# Reading a minibinder interface on a DUF309 protein

The target, a DUF309 domain-containing protein from Bacteriovoracales: MEESGEPQTARLSSSEAFKDSEDYLYAIDLVNQGYFWEAHAYLESLWNEHNRTDDFAILFKAIIKIAAGLLKLEMKQESAFKTHFDRCLELLNELNYEVFCGIEIEDLKVLVSHMLGESFESTPEFFIKLRL

The starting design, a 93-residue minibinder: MKRLRVEDFESLEEAIEAMKEDYRELMDNFESEKEEAGGDEEALKELLEEYREKGREFERRYGKVMKSVPMELKRDPNLQSVKFDVYYLVYGH

The two are predicted to dock like this:
């Protein structure tokens, strides 16, 4: 699939290495700006670079589920939104860190849980904060 | 498997519309067959395996068209759903 135009990314060597990963930082920015297609492409590549097996891969998959869920919420597909966010929460619960790759894990879990418990008449703000 | 390119169409817009039409047909067929399977777990398992391969074929066929979609169109939820729904077929849950 090299000629498909999918991004080529490098795995992260440590949690602190996120600051130097332009691919990871861009993916988070893309989610926060609603470019879920492109965010998915970068996060999937990162997930594969970690062989889908470590805590980095768990985080990347969780963020992919955030992107998928936010897309479904924009499309007013509440059931699909909740399915994706439920999966996201399950993945985040496997991460036993205060901060991982710049993300305050418990704060993100609280935000995800809050959105699962609410009914929205308009699209709520959702923003993944990075602690640089 | 034939990889389609934007040059194989009269315009980028036509390439994107062809992809969206094939996506709709793929998903409509999937949902129809899923309803026909009902609660039969073995039939559903076979269907998911079949549609995993059909999703992979879609990705192979439209990969270059997907690459050619400009960034401003990638914000459109209806176009973004092609990427995410086909991904779900291939990689499932």
């Amino acid at each position: 699939m090299e000629e498909s135009g999918e991004p080529q990314t490098a795995r992260l060597s440590s949690s602190e290495a996120f600051k130097d990963s332009e691919d990871y930082l861009y993916a988070i920015d893309l989610v926060n700006q609603g470019y879920f297609w492109e965010a998915h492409a970068y996060l999937e590549s990162l997930w594969n670079e970690h062989n889908r097996t470590d805590d980095f891969a768990i985080l990347f998959k969780a963020i992919i589920k955030i992107a998928a869920g936010l897309l479904k919420l924009e499309m007013k597909q509440e059931s699909a939104f909740k399915t994706h966010f439920d999966r996201c929460l399950e993945l985040l619960n496997e991460l036993n860190y205060e901060v991982f790759c710049g993300i305050e894990i418990e704060d993100l879990k609280v935000l995800v849980s809050h959105m699962l418990g609410e009914s929205f008449e308009s699209t709520p703000e959702f923003f993944i904060k990075l602690r640089l | 498997m034939k990889r389609l390119r934007v040059e194989d169409f009269e315009s980028l817009e036509e390439a994107i519309e062809a992809m969206k039409e094939d996506y709709r047909e793929l998903m409509d067929n999937f949902e129809s067959e899923k309803e026909e399977a009902g609660g039969d777990e073995e039939a559903l398992k076979e269907l998911l395996e079949e549609y995993r391969e059909k999703g992979r074929e879609f990705e192979r066929r439209y990969g270059k068209v997907m690459k050619s979609v400009p960034m401003e169109l990638k914000r459109d939820p209806n176009l973004q759903s092609v990427k995410f729904d086909v991904y779900y077929l291939v990689y499932g849950h």

The site centres on target Phe36 and Trp37, in a helix that follows a short loop containing Gly34 and Tyr35. His40 and Glu44 lie further along that helix, while another supplies Ala68, Leu71, Lys72, Glu74 and Met75. The binder meets this surface mainly with its third and fourth helices.

The structures and binding outcomes here are all predictions, with no experimental measurements behind them. Each variant is made from, and compared with, the template, meaning the best design so far. Mutations always refer to the binder.

## Helix 4 and the binder's tail

Q: Does Q80W/H93W compromise binding relative to the template?

A: Yes, it is predicted to. Binder Gln80, in helix 4, hydrogen-bonds to the backbone of target Gly34, Phe36 and Trp37 and rests against Leu71. His93, at the tail, only grazes target Lys61 and Lys65. The variant cannot be placed reliably. Tryptophan probably cannot reproduce the glutamine's bonds, though the two mutations are not separated here.

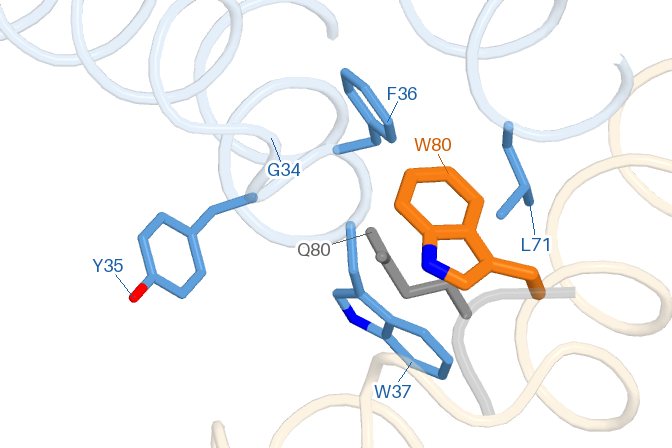
Q80W beside target Gly34, Phe36, Trp37 and Leu71, with the old side chain gray, the new one orange and target residues blue. Here and below, any dashes link polar atoms that lie close in one sampled model; only those that persist from model to model count as bonds in the text.

Q: How does the H93Q variant bind compared with the template?

A: It is expected to bind about as well. Glutamine skims target Lys61 and Lys65 just as histidine does, so one lightly engaged polar side chain stands in for another. The template stays.

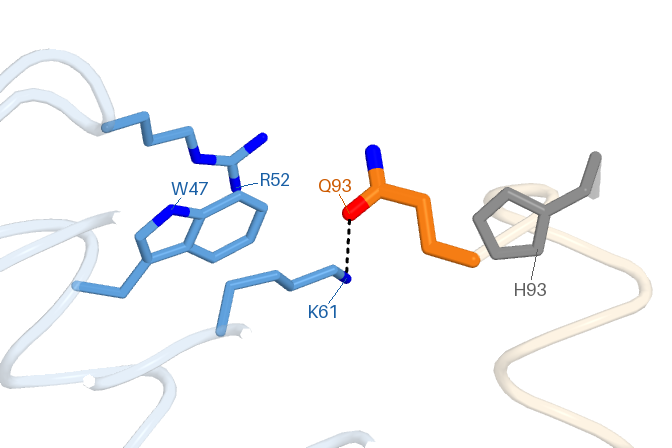
H93Q, overlaid on the new pose, near target Trp47, Arg52 and Lys61.

Q: What's the verdict on R75Y/P77Y/S81T?

A: Unfavourable, with weaker predicted binding. Binder Arg75, in helix 3, hydrogen-bonds to the backbone of target Gln33 and lies along Gly34 and Tyr35. Pro77 and Ser81, in helix 4, both touch target Met75. No dependable binding mode emerges for the variant, and the blame cannot be assigned to any one mutation.

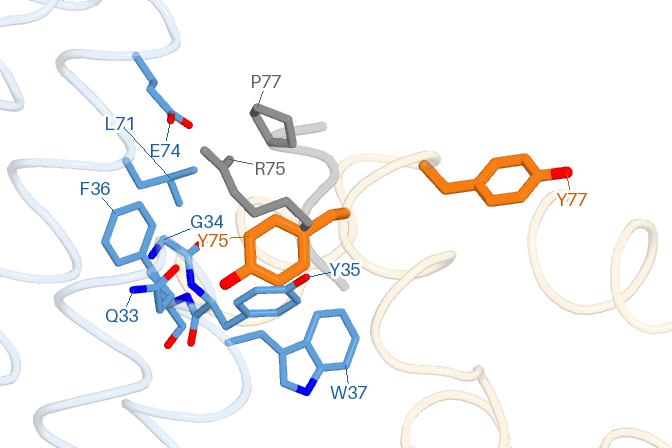
R75Y and P77Y, laid onto the template's pose, near target Gln33, Tyr35, Leu71 and Glu74.

Q: Does P77F on its own compromise binding?

A: Yes, in the prediction it does. Binder Pro77 sits against target Met75 at the start of helix 4, and with phenylalanine the placement becomes uncertain. Proline is compact and suits a helix's first turn, so a large ring may crowd the target or unsettle that turn.

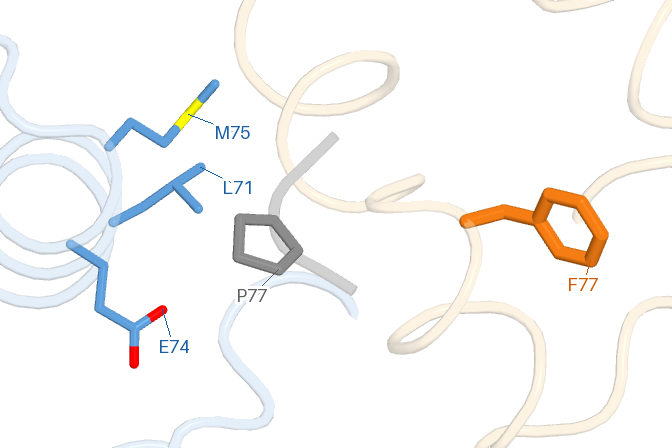
P77F, laid onto the template's pose, beside target Leu71, Glu74 and Met75.

Q: How does K64R/Q80M/D85A bind compared with the template?

A: More weakly, by prediction, and without a trustworthy pose. Binder Lys64, in helix 2, has no lasting target contact to lose. Methionine, however, lacks the amide with which Gln80 grips the target backbone, and alanine cannot keep Asp85's salt bridge to target Lys72. Either loss could matter.

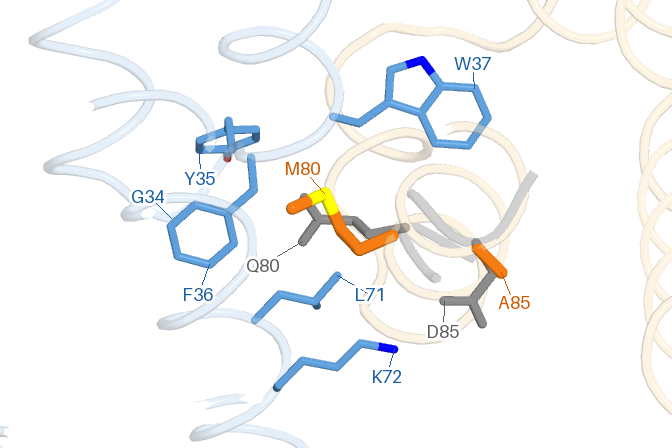
Q80M and D85A, laid onto the template's pose, near target Gly34, Phe36, Trp37 and Lys72.

Q: What's the verdict on Q80F?

A: Unfavourable: computed binding weakens, and the pose is no longer well defined. This variant isolates binder position 80. Target Phe36, Trp37 and Leu71 make the spot look hydrophobic, but the backbone there offers polar groups. A phenyl ring cannot hydrogen-bond to them as glutamine does, which probably explains the loss.

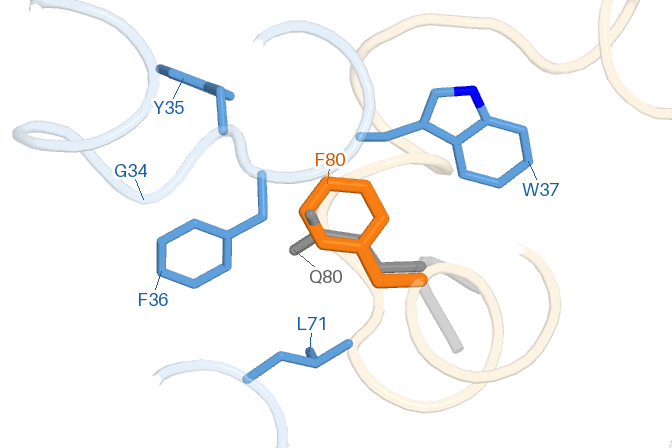
Q80F among target Gly34, Tyr35, Phe36, Trp37 and Leu71.

## The target's helical faces and the binder's periphery

Q: Does R75H/Y87Q compromise binding?

A: No, it roughly matches the template in the prediction. Binder His75 keeps contact with target Tyr35 but loses arginine's hold on Gln33 and Gly34. In helix 4, Gln87 still meets target His40 but lacks tyrosine's reach to Glu44. Elsewhere, binder Val69 gains target Trp37 and Met71 leaves Tyr35. The lost contacts seem dispensable or offset, and the template stays.

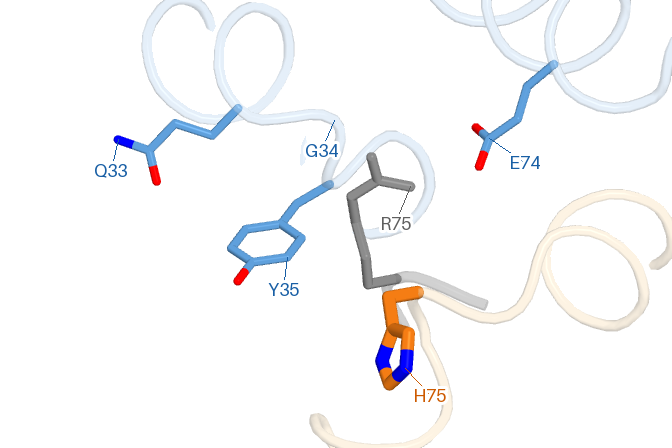
R75H near target Gln33, Gly34, Tyr35 and Glu74.

Q: How does N78E/F84R/Y91F bind compared with the template?

A: It is predicted to bind more weakly, with no clear placement. All three positions lie in helix 4. Binder Asn78 only brushes target Met75, and Tyr91 brushes Glu44 and Arg52, whereas Phe84 nestles among target Phe36, His40, Ala67, Ala68 and Leu71. Putting a charge into that largely nonpolar pocket is the likeliest cause, though it is not tested alone.

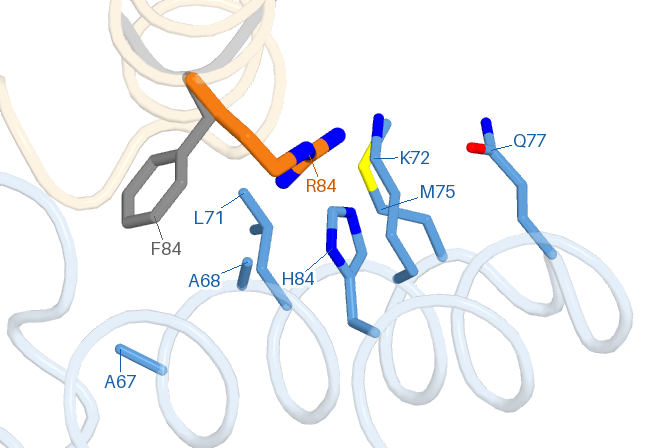
F84R, laid onto the template's pose, near target Ala67, Ala68, Leu71 and Lys72.

Q: What's the verdict on S81L?

A: Favourable: predicted binding improves. Binder Ser81 reaches only target Met75, while leucine spreads across Leu71, Lys72 and Met75. It probably covers nonpolar surface that serine leaves open, including the hydrocarbon stem of the lysine. This variant becomes the template.

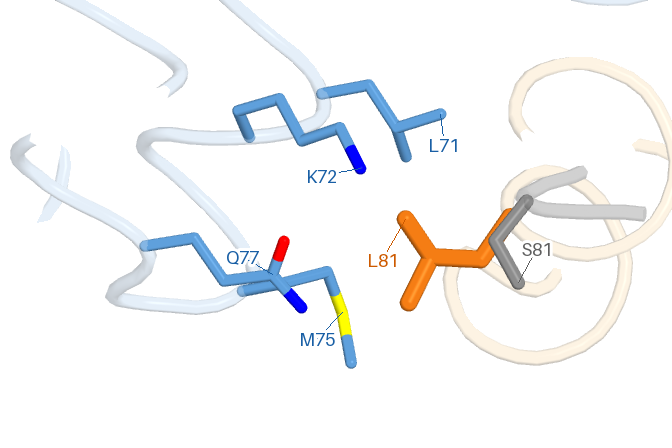
S81L against target Leu71, Lys72, Met75 and Gln77.

Q: Does E31F compromise binding relative to the new template?

A: No, computed binding is about the same. Binder position 31 lies in helix 1, and neither glutamate nor phenylalanine keeps in touch with the target. A hydrophobic ring with no partner seems to offer nothing, and it is not kept.

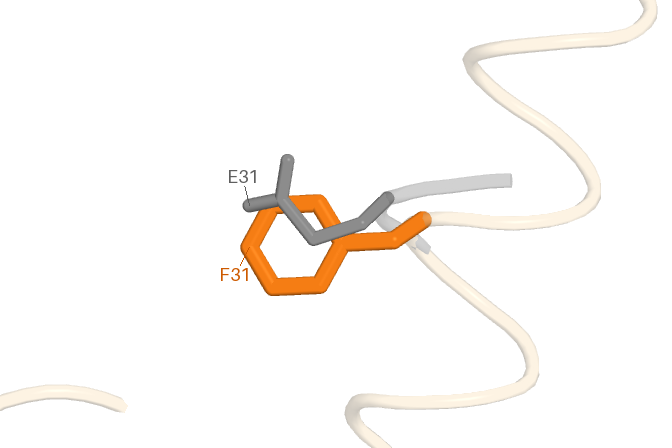
E31F, with no target residue close enough to be drawn.

Q: How does P77I/Q80T bind compared with the template?

A: Far more weakly, according to the prediction, which finds no convincing pose. In this template binder Pro77 rests against target Glu74 and Met75, and Gln80 retains its backbone bonds. Threonine is polar but probably too short to make them, and both new residues branch close to the main chain, which helices tend to disfavour. Their shares of the loss are unknown.

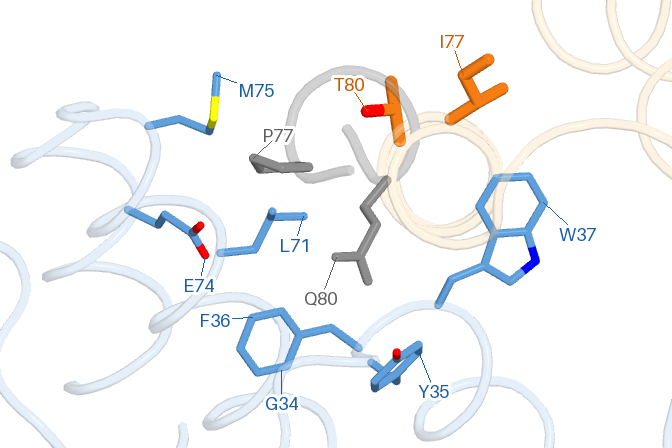
P77I and Q80T, laid onto the template's pose, near target Phe36, Trp37, Glu74 and Met75.

## Around the Gly34–Tyr35 loop and its neighbouring helices

Q: What's the verdict on R75Y/K83Q?

A: Favourable, with tighter predicted binding. Binder Arg75 here bonds to the backbone of target Gln33 and Gly34 and forms a salt bridge with Glu74, whereas tyrosine keeps only the contact with Tyr35. In helix 4, Gln83 lies against target Trp37 as lysine does.

Nearby, binder Lys74 and Gln80 gain target Tyr35 and Phe84 gains Trp37, while Met66, Lys74 and Leu79 lose Trp37. These trades do not clearly explain the gain, and neither mutation can claim it alone. Both enter the template.

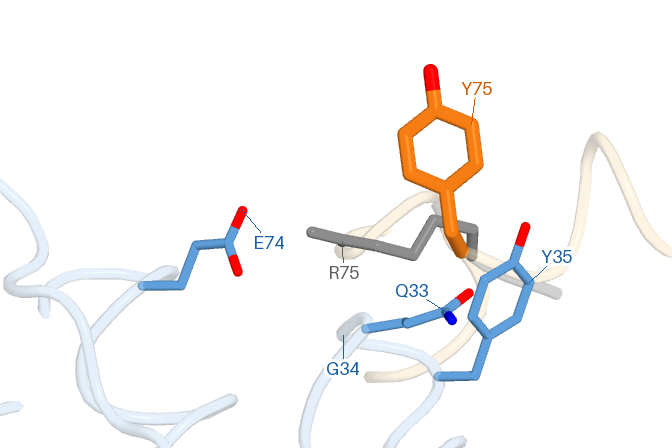
R75Y beside target Gln33, Gly34, Tyr35 and Glu74.

Q: Does K74R/N78D/F84R compromise binding?

A: Yes, and the predicted loss is large, with no reliable pose. Binder Lys74, in helix 3, touches target Tyr35 and pairs with Glu38, a pairing arginine could in principle keep. Asn78 is only at the fringe of target Met75. Suspicion again falls on exchanging Phe84's pocket-filling ring for a charge, again without a variant that isolates it.

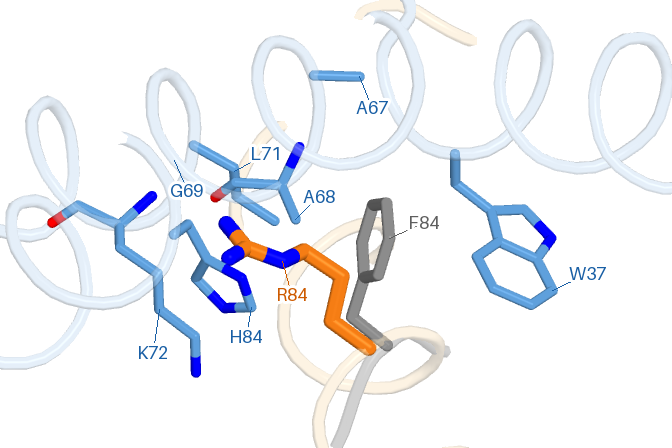
F84R, laid onto the template's pose, near target Trp37, Ala68, Leu71 and Lys72.

Q: How does Y75H bind compared with the template?

A: It is expected to bind more tightly. Binder Tyr75 touches only target Tyr35. Histidine keeps that contact, adds Gly34 and hydrogen-bonds to the backbone of Gln33. In this setting, the smaller ring seems better placed to offer the loop a donor. His75 joins the template.

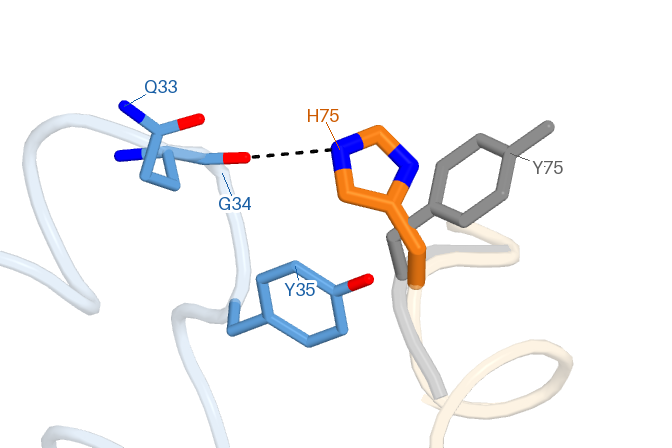
Y75H beside target Gln33, Gly34 and Tyr35.

Q: What's the verdict on H93E?

A: Neutral, with predicted binding essentially unchanged. Binder His93 now leans on target Trp47, and glutamate trades that for a salt bridge with Lys65. At an exposed chain end, such an ion pair may be worth no more than the contact it replaces. Histidine stays.

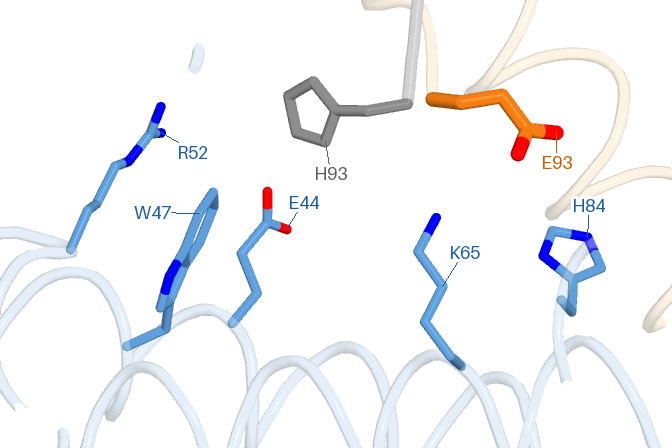
H93E near target Glu44, Trp47, Arg52 and Lys65.

Q: Does Q80G/Q83E compromise binding?

A: Yes, severely in the prediction. Binder Gly80 loses all of glutamine's backbone bonds and packing, and Glu83 no longer holds target Trp37. The binder shifts: Met66 picks up Trp37, but Lys74's packing against Glu38, His75's bond to Gln33 and Leu81's contact with Lys72 all go. This fits Gln80 acting as an anchor, although the new charge at 83 may contribute.

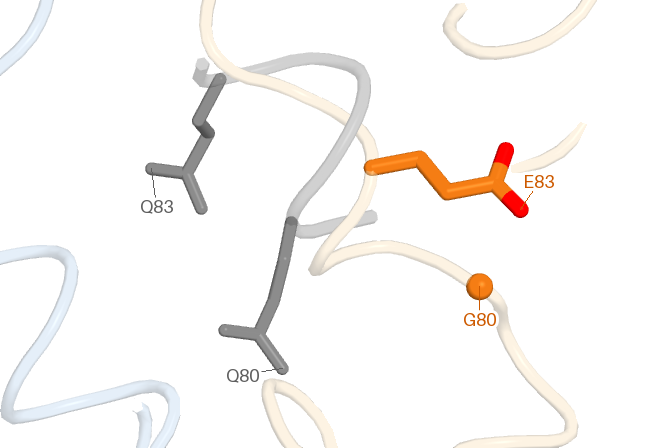
Q80G and Q83E, overlaid on the new pose, with no target residue close enough to be drawn.

Q: How does Q80L/F84Y bind compared with the template?

A: Much more weakly, by prediction, and its position on the target is uncertain. Leucine is near binder Gln80 in size but cannot make its side-chain hydrogen bonds. Tyrosine adds a hydroxyl where Phe84 sits among target Phe36, Trp37, His40, Ala68 and Leu71. Either change could be costly.

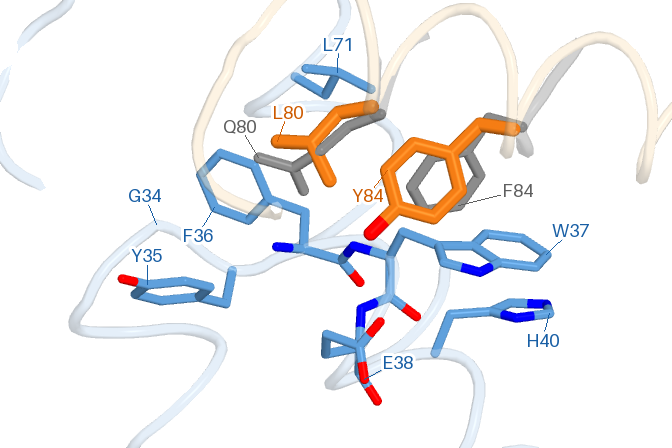
Q80L and F84Y, laid onto the template's pose, near target Phe36, Trp37, His40 and Leu71.

Q: What's the verdict on M71F/L73R/H75R?

A: Favourable: modelled binding improves. All three mutations lie in helix 3. Binder Met71 touches target Tyr35 and Glu38, while phenylalanine meets Tyr35 and Leu30, a more hydrophobic pair. Position 73 stays clear of the target with either residue.

Arg75 keeps histidine's loop contacts and restores the Gly34 backbone bond and the salt bridge to target Glu74. Binder Pro77 also regains target Met75. The ring and the returning arginine are both plausible contributors, and all three mutations are kept.

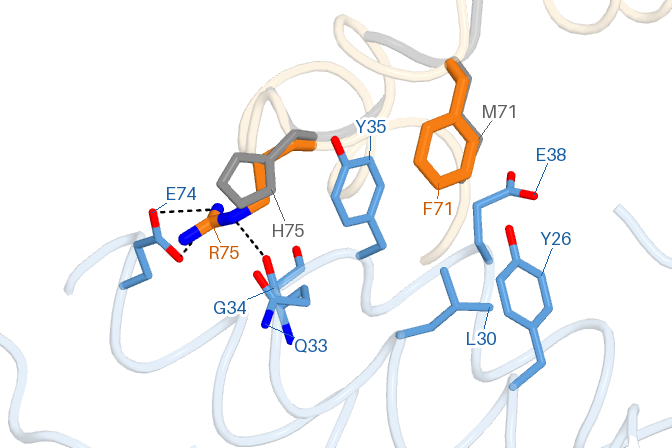
M71F and H75R near target Leu30, Gln33, Gly34, Tyr35 and Glu74.

## What this target wants

The best design overall carries M71F/L73R/S81L/K83Q, with position 75 back at its original arginine. Its modelled interface is confident, and it is predicted to bind far better than the start.

Its sequence: MKRLRVEDFESLEEAIEAMKEDYRELMDNFESEKEEAGGDEEALKELLEEYREKGREFERRYGKVMKSVPFERKRDPNLQLVQFDVYYLVYGH

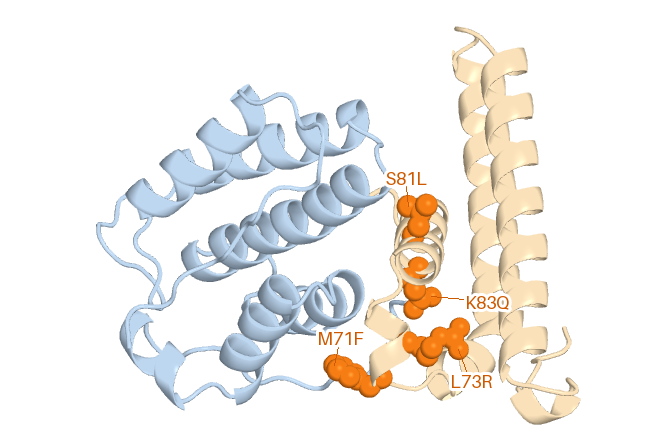
The final complex, with the target pale blue, the binder pale orange and side chains that differ from the start as orange spheres.

The predictions favour a binder built around Gln80, whose amide bonds to the backbone of target Gly34, Phe36 and Trp37. Beside it, they favour Phe84 in the pocket lined by target Phe36, Ala68 and Leu71, Leu81 against Lys72 and Met75, and a compact Pro77. Every variant that replaces Gln80, Phe84 or Pro77 fares worse, though Phe84 is never changed alone.

At the target's Gly34–Tyr35 loop, binder position 75 appears to suit a donor that reaches the backbone, such as arginine or histidine. Phe71 against target Leu30 and Tyr35, and Gln83 against Trp37, are favoured as parts of combinations. The best design also keeps salt bridges from binder Lys74 to target Glu38 and from Asp85 to Lys72, with Tyr87 bonded to Glu44.

The changes to avoid, on these predictions, are giving up the amide at 80, placing a large ring at 77 and, probably, adding charge or polarity at 84. The substitutions tried alone at binder positions 31 and 93 make little difference.